# Changes to an antibody Fv directed at ribosomal protein L7/L12

The target was the C-terminal domain of ribosomal protein L7/L12 from Tistrella. Its binding site combined a helical surface, strands and connecting loops. All structures and effects on binding were computed, not measured.

Target sequence: MPMIPHHDATTRGLICPTCGWSVVSTALPAVLTDDRPWRLFAAGFPTTDRDRLKALAEVRGSNLVEAAKLVRAMGTGPDTLVFEGRASELVQRMARLRAAGITVATDPGFPHDTPAALAAARRVRVAL

Starting Fv: VH: EVQLQESGPSLVKPSQTLSLTCSVTGVDISDFRLNWIRKFPGNKFEYMGYIGVDDSPKYNPSLKSRISFTRDTSKNQFYLKLNSVTTEDTATYYCAIGSFPIWGAGTTVTVSS VL: DVVMTQSPVSLPVSLGDQASISCRSSQSLVDSNGNNLLHWFLQKPGQSPKLLIYKVSNRASGVPDRFSGSGSGTDFTFKISRVEAEDLGVYFCFQTLPDLRTFGGGTKLEIK

The two are predicted to dock like this:
């Protein structure tokens, strides 16, 4: 009796409809299991831009004074390191900076730069 | 405020290795591209290259065989070594951070026998 | 390499005069975002270089509005509307395309 597919929002599996045996496979999105240290770079902006300063301070875990000091040393291209961490953390910080209008980059290129990866990362923070 | 200070010998003999240190205060160097630049007699600047945030150096091709950059983020310092110096390496040496860089004060190095 | 050609080499002025310095590049300095990556700095004797103008026309923090820059592509100009004694020194253009940076030969601003 062949196993048939079964899936919901977070779980995929196979079930044998005749014998009742099931195999449940939880395929976590790759963004949740990629623990390598990814690097996020940002471009500078005017220190008078309080919305961008707040976003930078939040991403760095610093106060506005420390964020302003960093911005004074930042170049116009996205070549100043502002965050390093696992993929699920970086995708959220990248979204936060972009929402404030800050130009960002990764090096090497970040494979989880998708709306689906961001959504998955946001759901997990409650569980962890 | 951000401050950079170069240190090292003021006189080096030909064929020796020049070693310079850049000490930085006010920012964490691990966040920045770290540059070395020199100015020859006669006001001619030469960009020597940088070490990136990933600890990967990029050198001016004219110096590539003789030069190396390193950094020590725990001391907030970065370093220049230039091998096999000649009198043509006599210059004022500057360290700098960032892409429109913030410059150090400079240190003058004379290569003479 | 991107060659930066600055003129004049020496610019004698009287205090209060207007000063104008030219910088030309061997290649376009426009990046993929449309920015012209040409900048100006001043070095006074015994001092570190000081950034004055970045990306052609933007004054750095604390730089008086008598300093200005213009141009695009390969042809750029730096101006001082009224020269003051503290403006004396050597002015340099430089470019920051991604690979390696190169500098103009400098213009010495000095009293007649």
């Amino acid at each position: 009796m062949p196993m048939i597919p079964h899936h919901d929002a977070t779980t995929r599996g196979l079930i044998c409809p005749t014998c009742g045996w099931s195999v449940v496979s939880t395929a976590l999105p790759a963004v949740l299991t990629d623990d390598r240290p990814w690097r996020l770079f940002a471009a500078g902006f005017p220190t008078t831009d309080r919305d961008r300063l707040k976003a930078l301070a939040e991403v760095r875990g610093s106060n506005l004074v420390e964020a302003a000091k960093l911005v004074r040393a930042m170049g116009t291209g996205p070549d100043t390191l502002v965050f390093e961490g696992r993929a699920s953390e970086l995708v959220q910080r990248m979204a936060r900076l972009r929402a404030a209008g800050i130009t960002v980059a990764t090096d090497p290129g970040f494979p989880h730069d998708t709306p689906a990866a961001l959504a998955a990362a946001r759901r997990v923070r409650v569980a962890l | 405020e951000v401050q950079l200070q170069e240190s090292g010998p003021s006189l080096v003999k030909p064929s020796q290795t020049l070693s310079l240190t850049c000490s930085v205060t006010g920012v964490d160097i691990s966040d920045f591209r770290l540059n070395w630049i020199r100015k020859f007699p006669g006001n001619k600047f030469e960009y020597m290259g940088y070490i990136g945030v990933d600890d990967s150096p990029k050198y001016n091709p004219s110096l590539k065989s003789r030069i190396s950059f390193t950094r020590d983020t725990s001391k907030n310092q970065f370093y220049l070594k230039l091998n096999s110096v000649t009198t043509e390496d006599t210059a004022t040496y500057y360290c700098a951070i960032g892409s429109f860089p913030i410059w150090g004060a400079g240190t003058t190095v004379t290569v003479s026998s | 390499d991107v060659v930066m050609t600055q003129s004049p080499v020496s610019l004698p002025v009287s205090l209060g005069d207007q000063a104008s310095i030219s910088c030309r590049s061997s290649q376009s300095l426009v990046d993929s975002n449309g920015n012209n990556l040409l900048h100006w700095f001043l070095q006074k004797p015994g001092q570190s270089p000081k950034l004055l103008i970045y990306k052609v026309s933007n004054r750095a923090s604390g730089v008086p509005d008598r300093f200005s820059g213009s141009g695009s592509g390969t042809d750029f100009t730096f101006k001082i509307s009224r020269v003051e004694a503290e403006d004396l020194g050597v002015y340099f253009c430089f470019q920051t395309l991604p690979d390696l940076r190169t500098f103009g030969g400098g213009t010495k601003l000095e009293i007649k």

Numbering is sequential along each chain. Binder residues are marked VH or VL, and unmarked residues are the target's. Each variant was built on and compared with the incumbent, the best design so far.

## VH Val27Ile, Ser30Pro, Phe32Asn and Phe100Leu

All told, this variant was predicted to bind more weakly than the starting Fv. Originally, VH Phe32 lay against Leu70, Ala73 and Thr80, and VH Phe100 against Gly75 and Thr76, while VH Val27 grazed Ala73 and VH Ser30 grazed Leu81. The variant could not be placed reliably. Lost aromatic packing may have mattered, but no change was isolated.

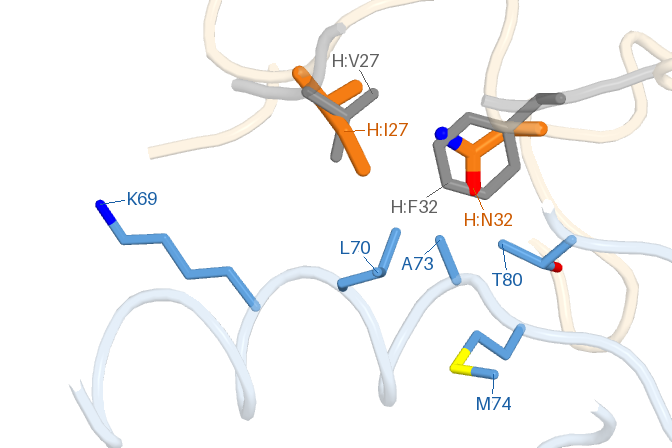
VH Phe32Asn and Val27Ile near Leu70, Ala73 and Thr80, with old side chains gray, new ones orange and target residues blue. The close-ups each come from a single predicted structure, whose polar contacts are dashed; the discussion ignores those that don't recur across predictions.

## VH Asp31Glu and VL Tyr54Lys

The binder carrying this pair underperformed the incumbent in predicted binding. VH Asp31 had formed a salt bridge with Arg60 and a backbone hydrogen bond with Leu81, while the framework residue VL Tyr54 rested on Thr76. No dependable pose emerged, and either change could have been responsible.

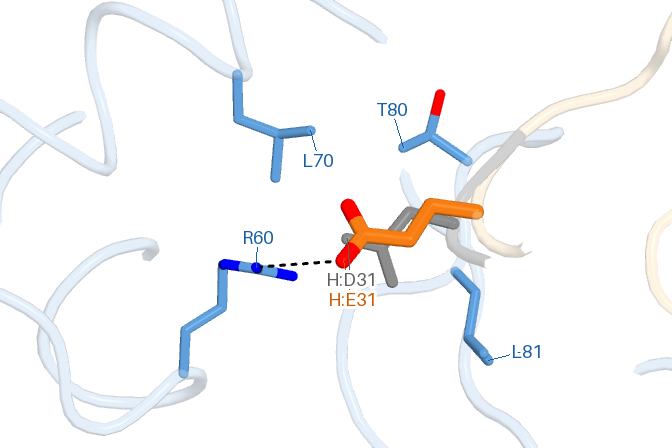
VH Asp31Glu near Arg60 and Leu81.

## VH Phe32Tyr

Bearing VH Phe32Tyr, the binder was expected to bind less strongly. Its placement was uncertain, but the added hydroxyl may have fitted poorly in the largely nonpolar niche formed by Leu70, Ala73 and Thr80.

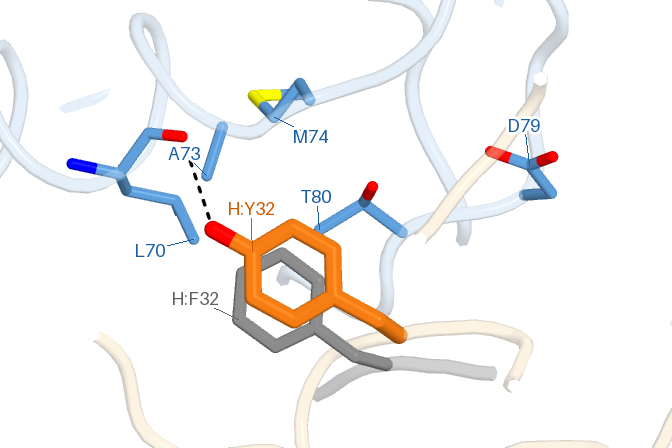
VH Phe32Tyr among Leu70, Ala73 and Thr80.

## VH Pro101Asn

The VH Pro101Asn variant was predicted to bind far more strongly and became the incumbent. This CDR-H3 proline had made no persistent contact, whereas asparagine brushed Arg72 through Gly75, and VH Phe100 left Thr76. Such light contacts hardly explain the gain; removing proline's backbone constraint may have let the loop settle better.

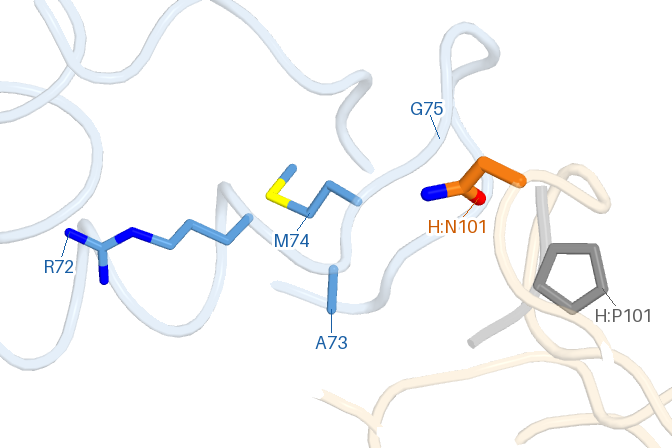
VH Pro101Asn beside Arg72, Ala73, Met74 and Gly75.

## VL Asn33Asp and Arg101Tyr

With these changes, the binder roughly matched the incumbent in computed binding, and neither was kept. VL position 33 had no stable contact either way, and the tyrosine gave up only the arginine's marginal contact with Asp79.

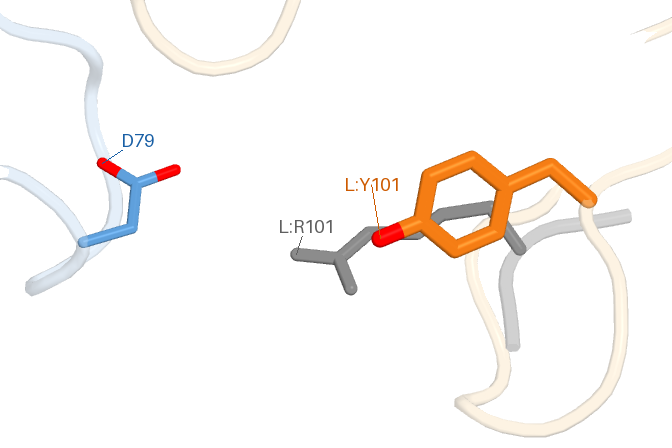
VL Arg101Tyr near Asp79.

## VH Phe32Pro

Bearing VH Phe32Pro, the binder was modelled as binding far less strongly. No reliable pose was found. Proline removed the aromatic ring that had met Leu70, Ala73 and Thr80, and may also have distorted CDR-H1.

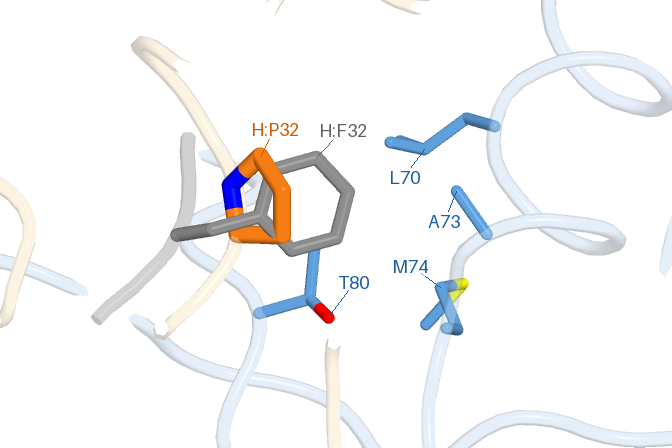
VH Phe32Pro near Leu70, Ala73 and Thr80.

## VH Asp31Pro and Gly98Ser

Overall, this variant was predicted to bind more strongly, and both changes were carried forward. VH Pro31 gave up the Arg60 salt bridge but packed against Thr80 and Leu81, retaining the backbone bond to Leu81. VH Ser98 extended glycine's faint contact with Asp79 to Ala73, Met74, Gly75 and Thr80, and VH Phe32 reached Met74. Closer packing apparently outweighed the lost charge pair, though neither change can be credited alone.

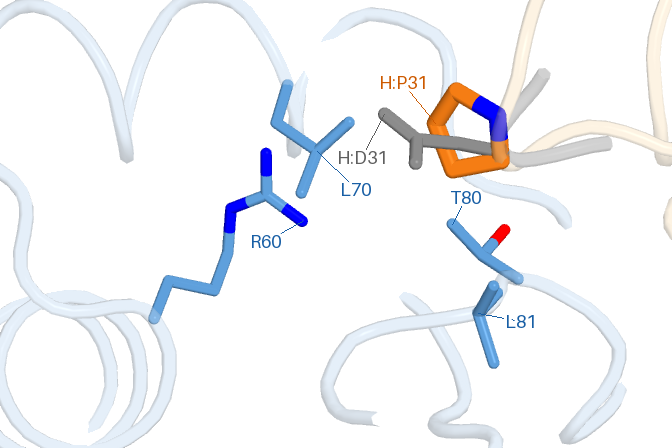
VH Asp31Pro with Arg60, Thr80 and Leu81.

## VH Val27Trp

The binder carrying VH Val27Trp fell far below the incumbent in predicted binding. Valine had rested on Ala73, and tryptophan also covered Lys69 and Leu70. VH Arg33 gained packing with Asp79 and VH Tyr50 a hydrogen bond to Asp107, but VH Phe32 lost Leu70 and Met74, and VH Ile102 lost Ala73. The bulky indole probably displaced more useful packing.

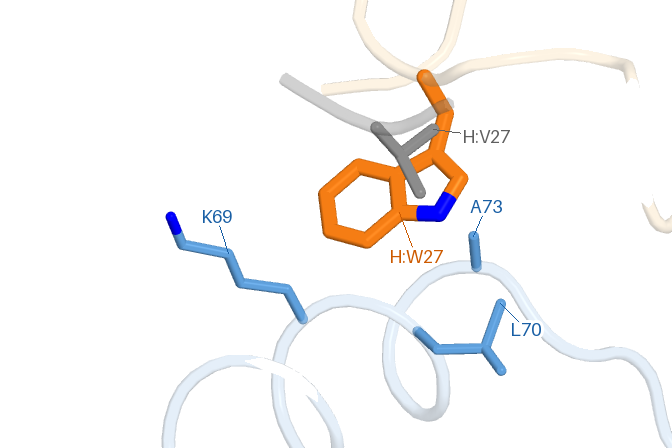
VH Val27Trp against Lys69, Leu70 and Ala73.

## VH Asn101Arg

With VH Asn101Arg, predicted binding was essentially unchanged, so asparagine stayed. Arginine replaced glancing contacts with hydrogen bonds to the backbones of Arg72 and Met74, while VH Phe32 lost Met74. That such different residues performed alike suggests the earlier gain came from removing proline.

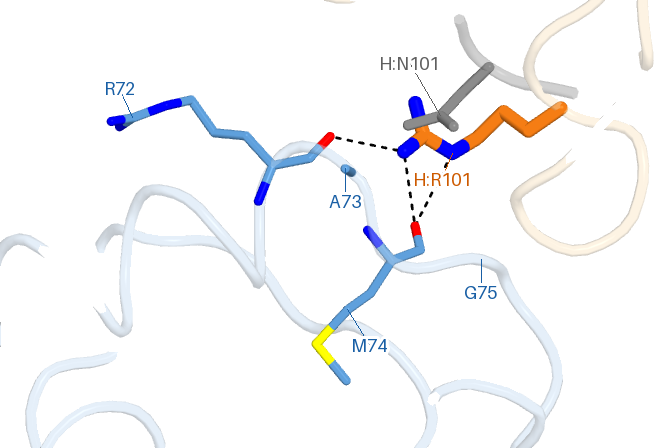
VH Asn101Arg beside Arg72 and Met74.

## VH Ile97Ala

The VH Ile97Ala variant was computed to bind more weakly. Isoleucine had only skimmed Ala73, and alanine made no lasting contact. So small a loss explains little; the larger side chain may have supported the neighbouring loops.

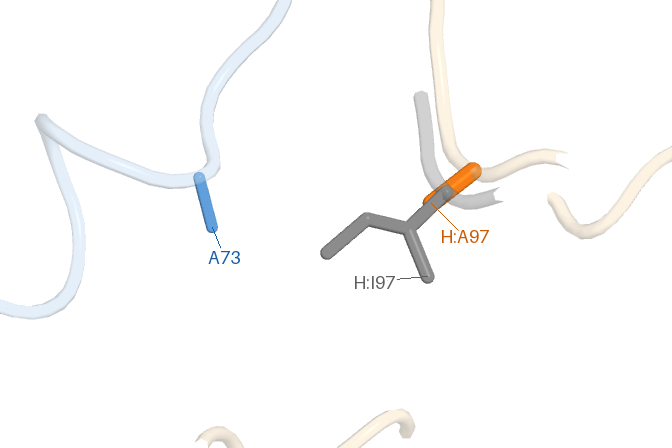
VH Ile97Ala near Ala73.

## VH Phe32His

Carrying VH Phe32His, the binder underperformed the incumbent in modelled binding. Histidine kept Leu70, Ala73 and Thr80 and hydrogen-bonded to Thr80, but lost Met74. Elsewhere, VH Pro31 reached Leu70 and VH Arg33 gained packing and a backbone bond with Asp79, while VH Ile102 left Ala73. These additions seemingly could not compensate for a smaller, more polar ring.

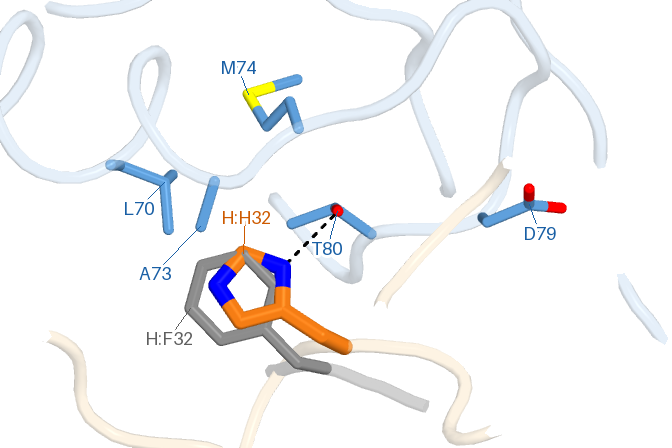
VH Phe32His among Leu70, Ala73, Met74 and Thr80.

## VH Ser98Leu and Ser99Glu

Bearing both changes, the binder was predicted to bind far less strongly. The serines had lightly touched the stretch from Ala73 to Thr80, and their replacements yielded no trustworthy pose. Larger side chains may have crowded this loop, and glutamate may have been repelled by Asp79.

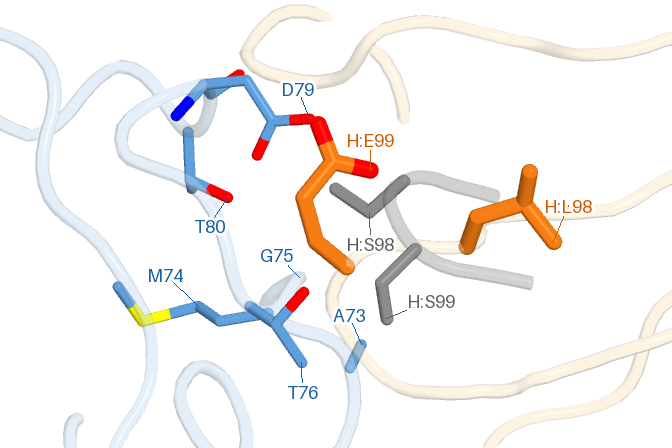
VH Ser98Leu and Ser99Glu, laid onto the earlier design's pose, near Gly75, Thr76 and Asp79.

## VH Val53Met and Asp54Lys

All told, this CDR-H2 variant was expected to bind far more weakly. Methionine preserved valine's contacts with Phe41 and Leu81, but lysine merely lay against Arg39, where aspartate had formed a salt bridge. Charge repulsion is a likely cause, although methionine's bulk cannot be excluded.

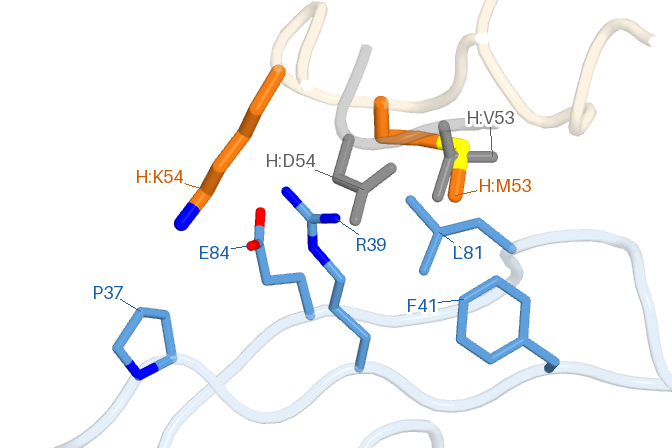
VH Val53Met and Asp54Lys with Arg39, Phe41 and Leu81.

## VH Pro31Tyr and Phe100Leu, VL Thr96Ser and Asp99Ser

This variant outperformed the incumbent in predicted binding, and all four changes were kept. VH Tyr31 retained the packing and backbone bond with Leu81, though not the packing with Thr80. The other changed positions had no persistent contact before or after. VH Arg33 gained packing with Asp79 and VH Ser99 a hydrogen bond to the Thr76 backbone, while VH Phe32 lost Met74 and VH Ile102 lost Ala73. The benefit may have been partly indirect and cannot be assigned to one change.

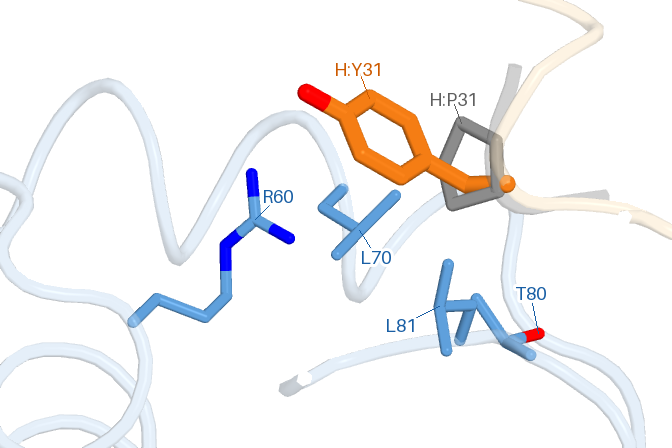
VH Pro31Tyr beside Thr80 and Leu81.

## VH Val53Ala

Bearing VH Val53Ala, the binder was computed to bind less strongly. Alanine still met Leu81 but fell short of Phe41. VH Tyr31 also lost its packing with Leu81, and VH Arg33 its salt bridge with Asp107, suggesting that valine helped seat its neighbours.

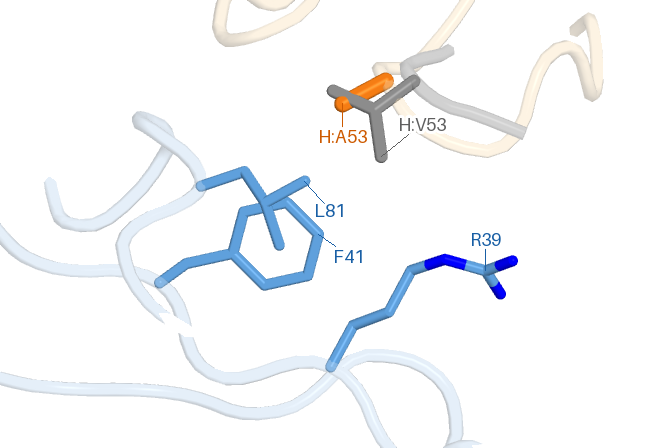
VH Val53Ala near Phe41 and Leu81.

## VL Leu37Gln

The VL Leu37Gln variant was predicted to bind about as well as the incumbent and was not retained. Neither residue at this CDR-L1 position engaged the target consistently.

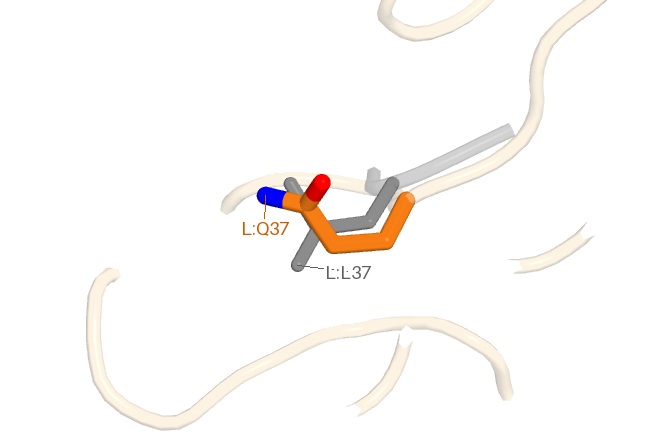
VL Leu37Gln, with no target residue close enough to draw.

## VH Val27Leu and Ser99Ile

The binder carrying this pair greatly underperformed the incumbent in predicted binding. Leucine preserved valine's contact with Ala73. VH Ser99 had packed against Gly75 and hydrogen-bonded to Asp79 and the backbones of Thr76 and Gly77; isoleucine only lay against Gly77 and Asp79. VH Tyr31 also lost its Leu81 packing. VH Arg33 gained Phe41 packing and an Asp79 salt bridge, and VL Asn33 bonded to the Val104 backbone. Losing serine's hydrogen bonds plausibly outweighed these gains, though the changes were not separated.

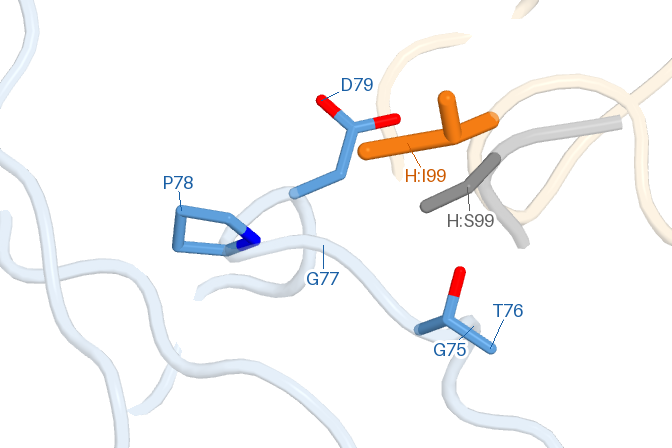
VH Ser99Ile beside Gly75, Thr76, Gly77 and Asp79.

## The final design and what the predictions favored

The best design combined VH Asp31Tyr, Gly98Ser, Phe100Leu and Pro101Asn with VL Thr96Ser and Asp99Ser. It was predicted to bind far more strongly than the starting Fv, with a confidently modelled interface.

Final Fv: VH: EVQLQESGPSLVKPSQTLSLTCSVTGVDISYFRLNWIRKFPGNKFEYMGYIGVDDSPKYNPSLKSRISFTRDTSKNQFYLKLNSVTTEDTATYYCAISSLNIWGAGTTVTVSS VL: DVVMTQSPVSLPVSLGDQASISCRSSQSLVDSNGNNLLHWFLQKPGQSPKLLIYKVSNRASGVPDRFSGSGSGTDFTFKISRVEAEDLGVYFCFQSLPSLRTFGGGTKLEIK

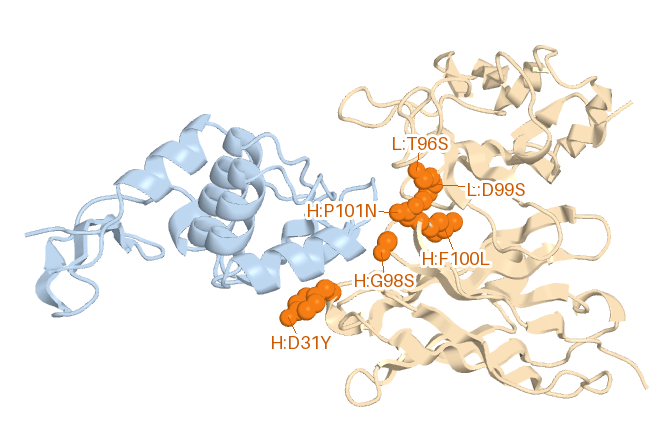
The final complex, with the target pale blue, the binder pale orange and side chains that differ from the start as orange spheres.

The predictions favored an interface carried mainly by VH. Against Leu70, Ala73 and Thr80, VH position 32 preferred phenylalanine to tyrosine, histidine or proline. Compact hydrophobic valines suited VH position 27, on Ala73, and VH position 53, across Phe41 and Leu81. VH position 31 accepted varied side chains, keeping its backbone bond to Leu81 in every incumbent, while the Arg60 salt bridge was dispensable.

The favored polar contacts came from small serines at VH positions 98 and 99, bonding to the Ala73 backbone and the loop from Thr76 to Asp79, respectively. VH Asp54 paired with Arg39 and VH Arg33 with Asp107, and VH position 101 did better with asparagine or arginine than proline. VL contributed Tyr54 against Thr76.

The predictions argued against great bulk at VH position 27 and truncation at VH positions 53 or 97. Less certainly, because the changes came in pairs, they disfavored a positive charge facing Arg39 and large side chains at VH positions 98 and 99. New contacts often failed to repay the disturbance of existing ones.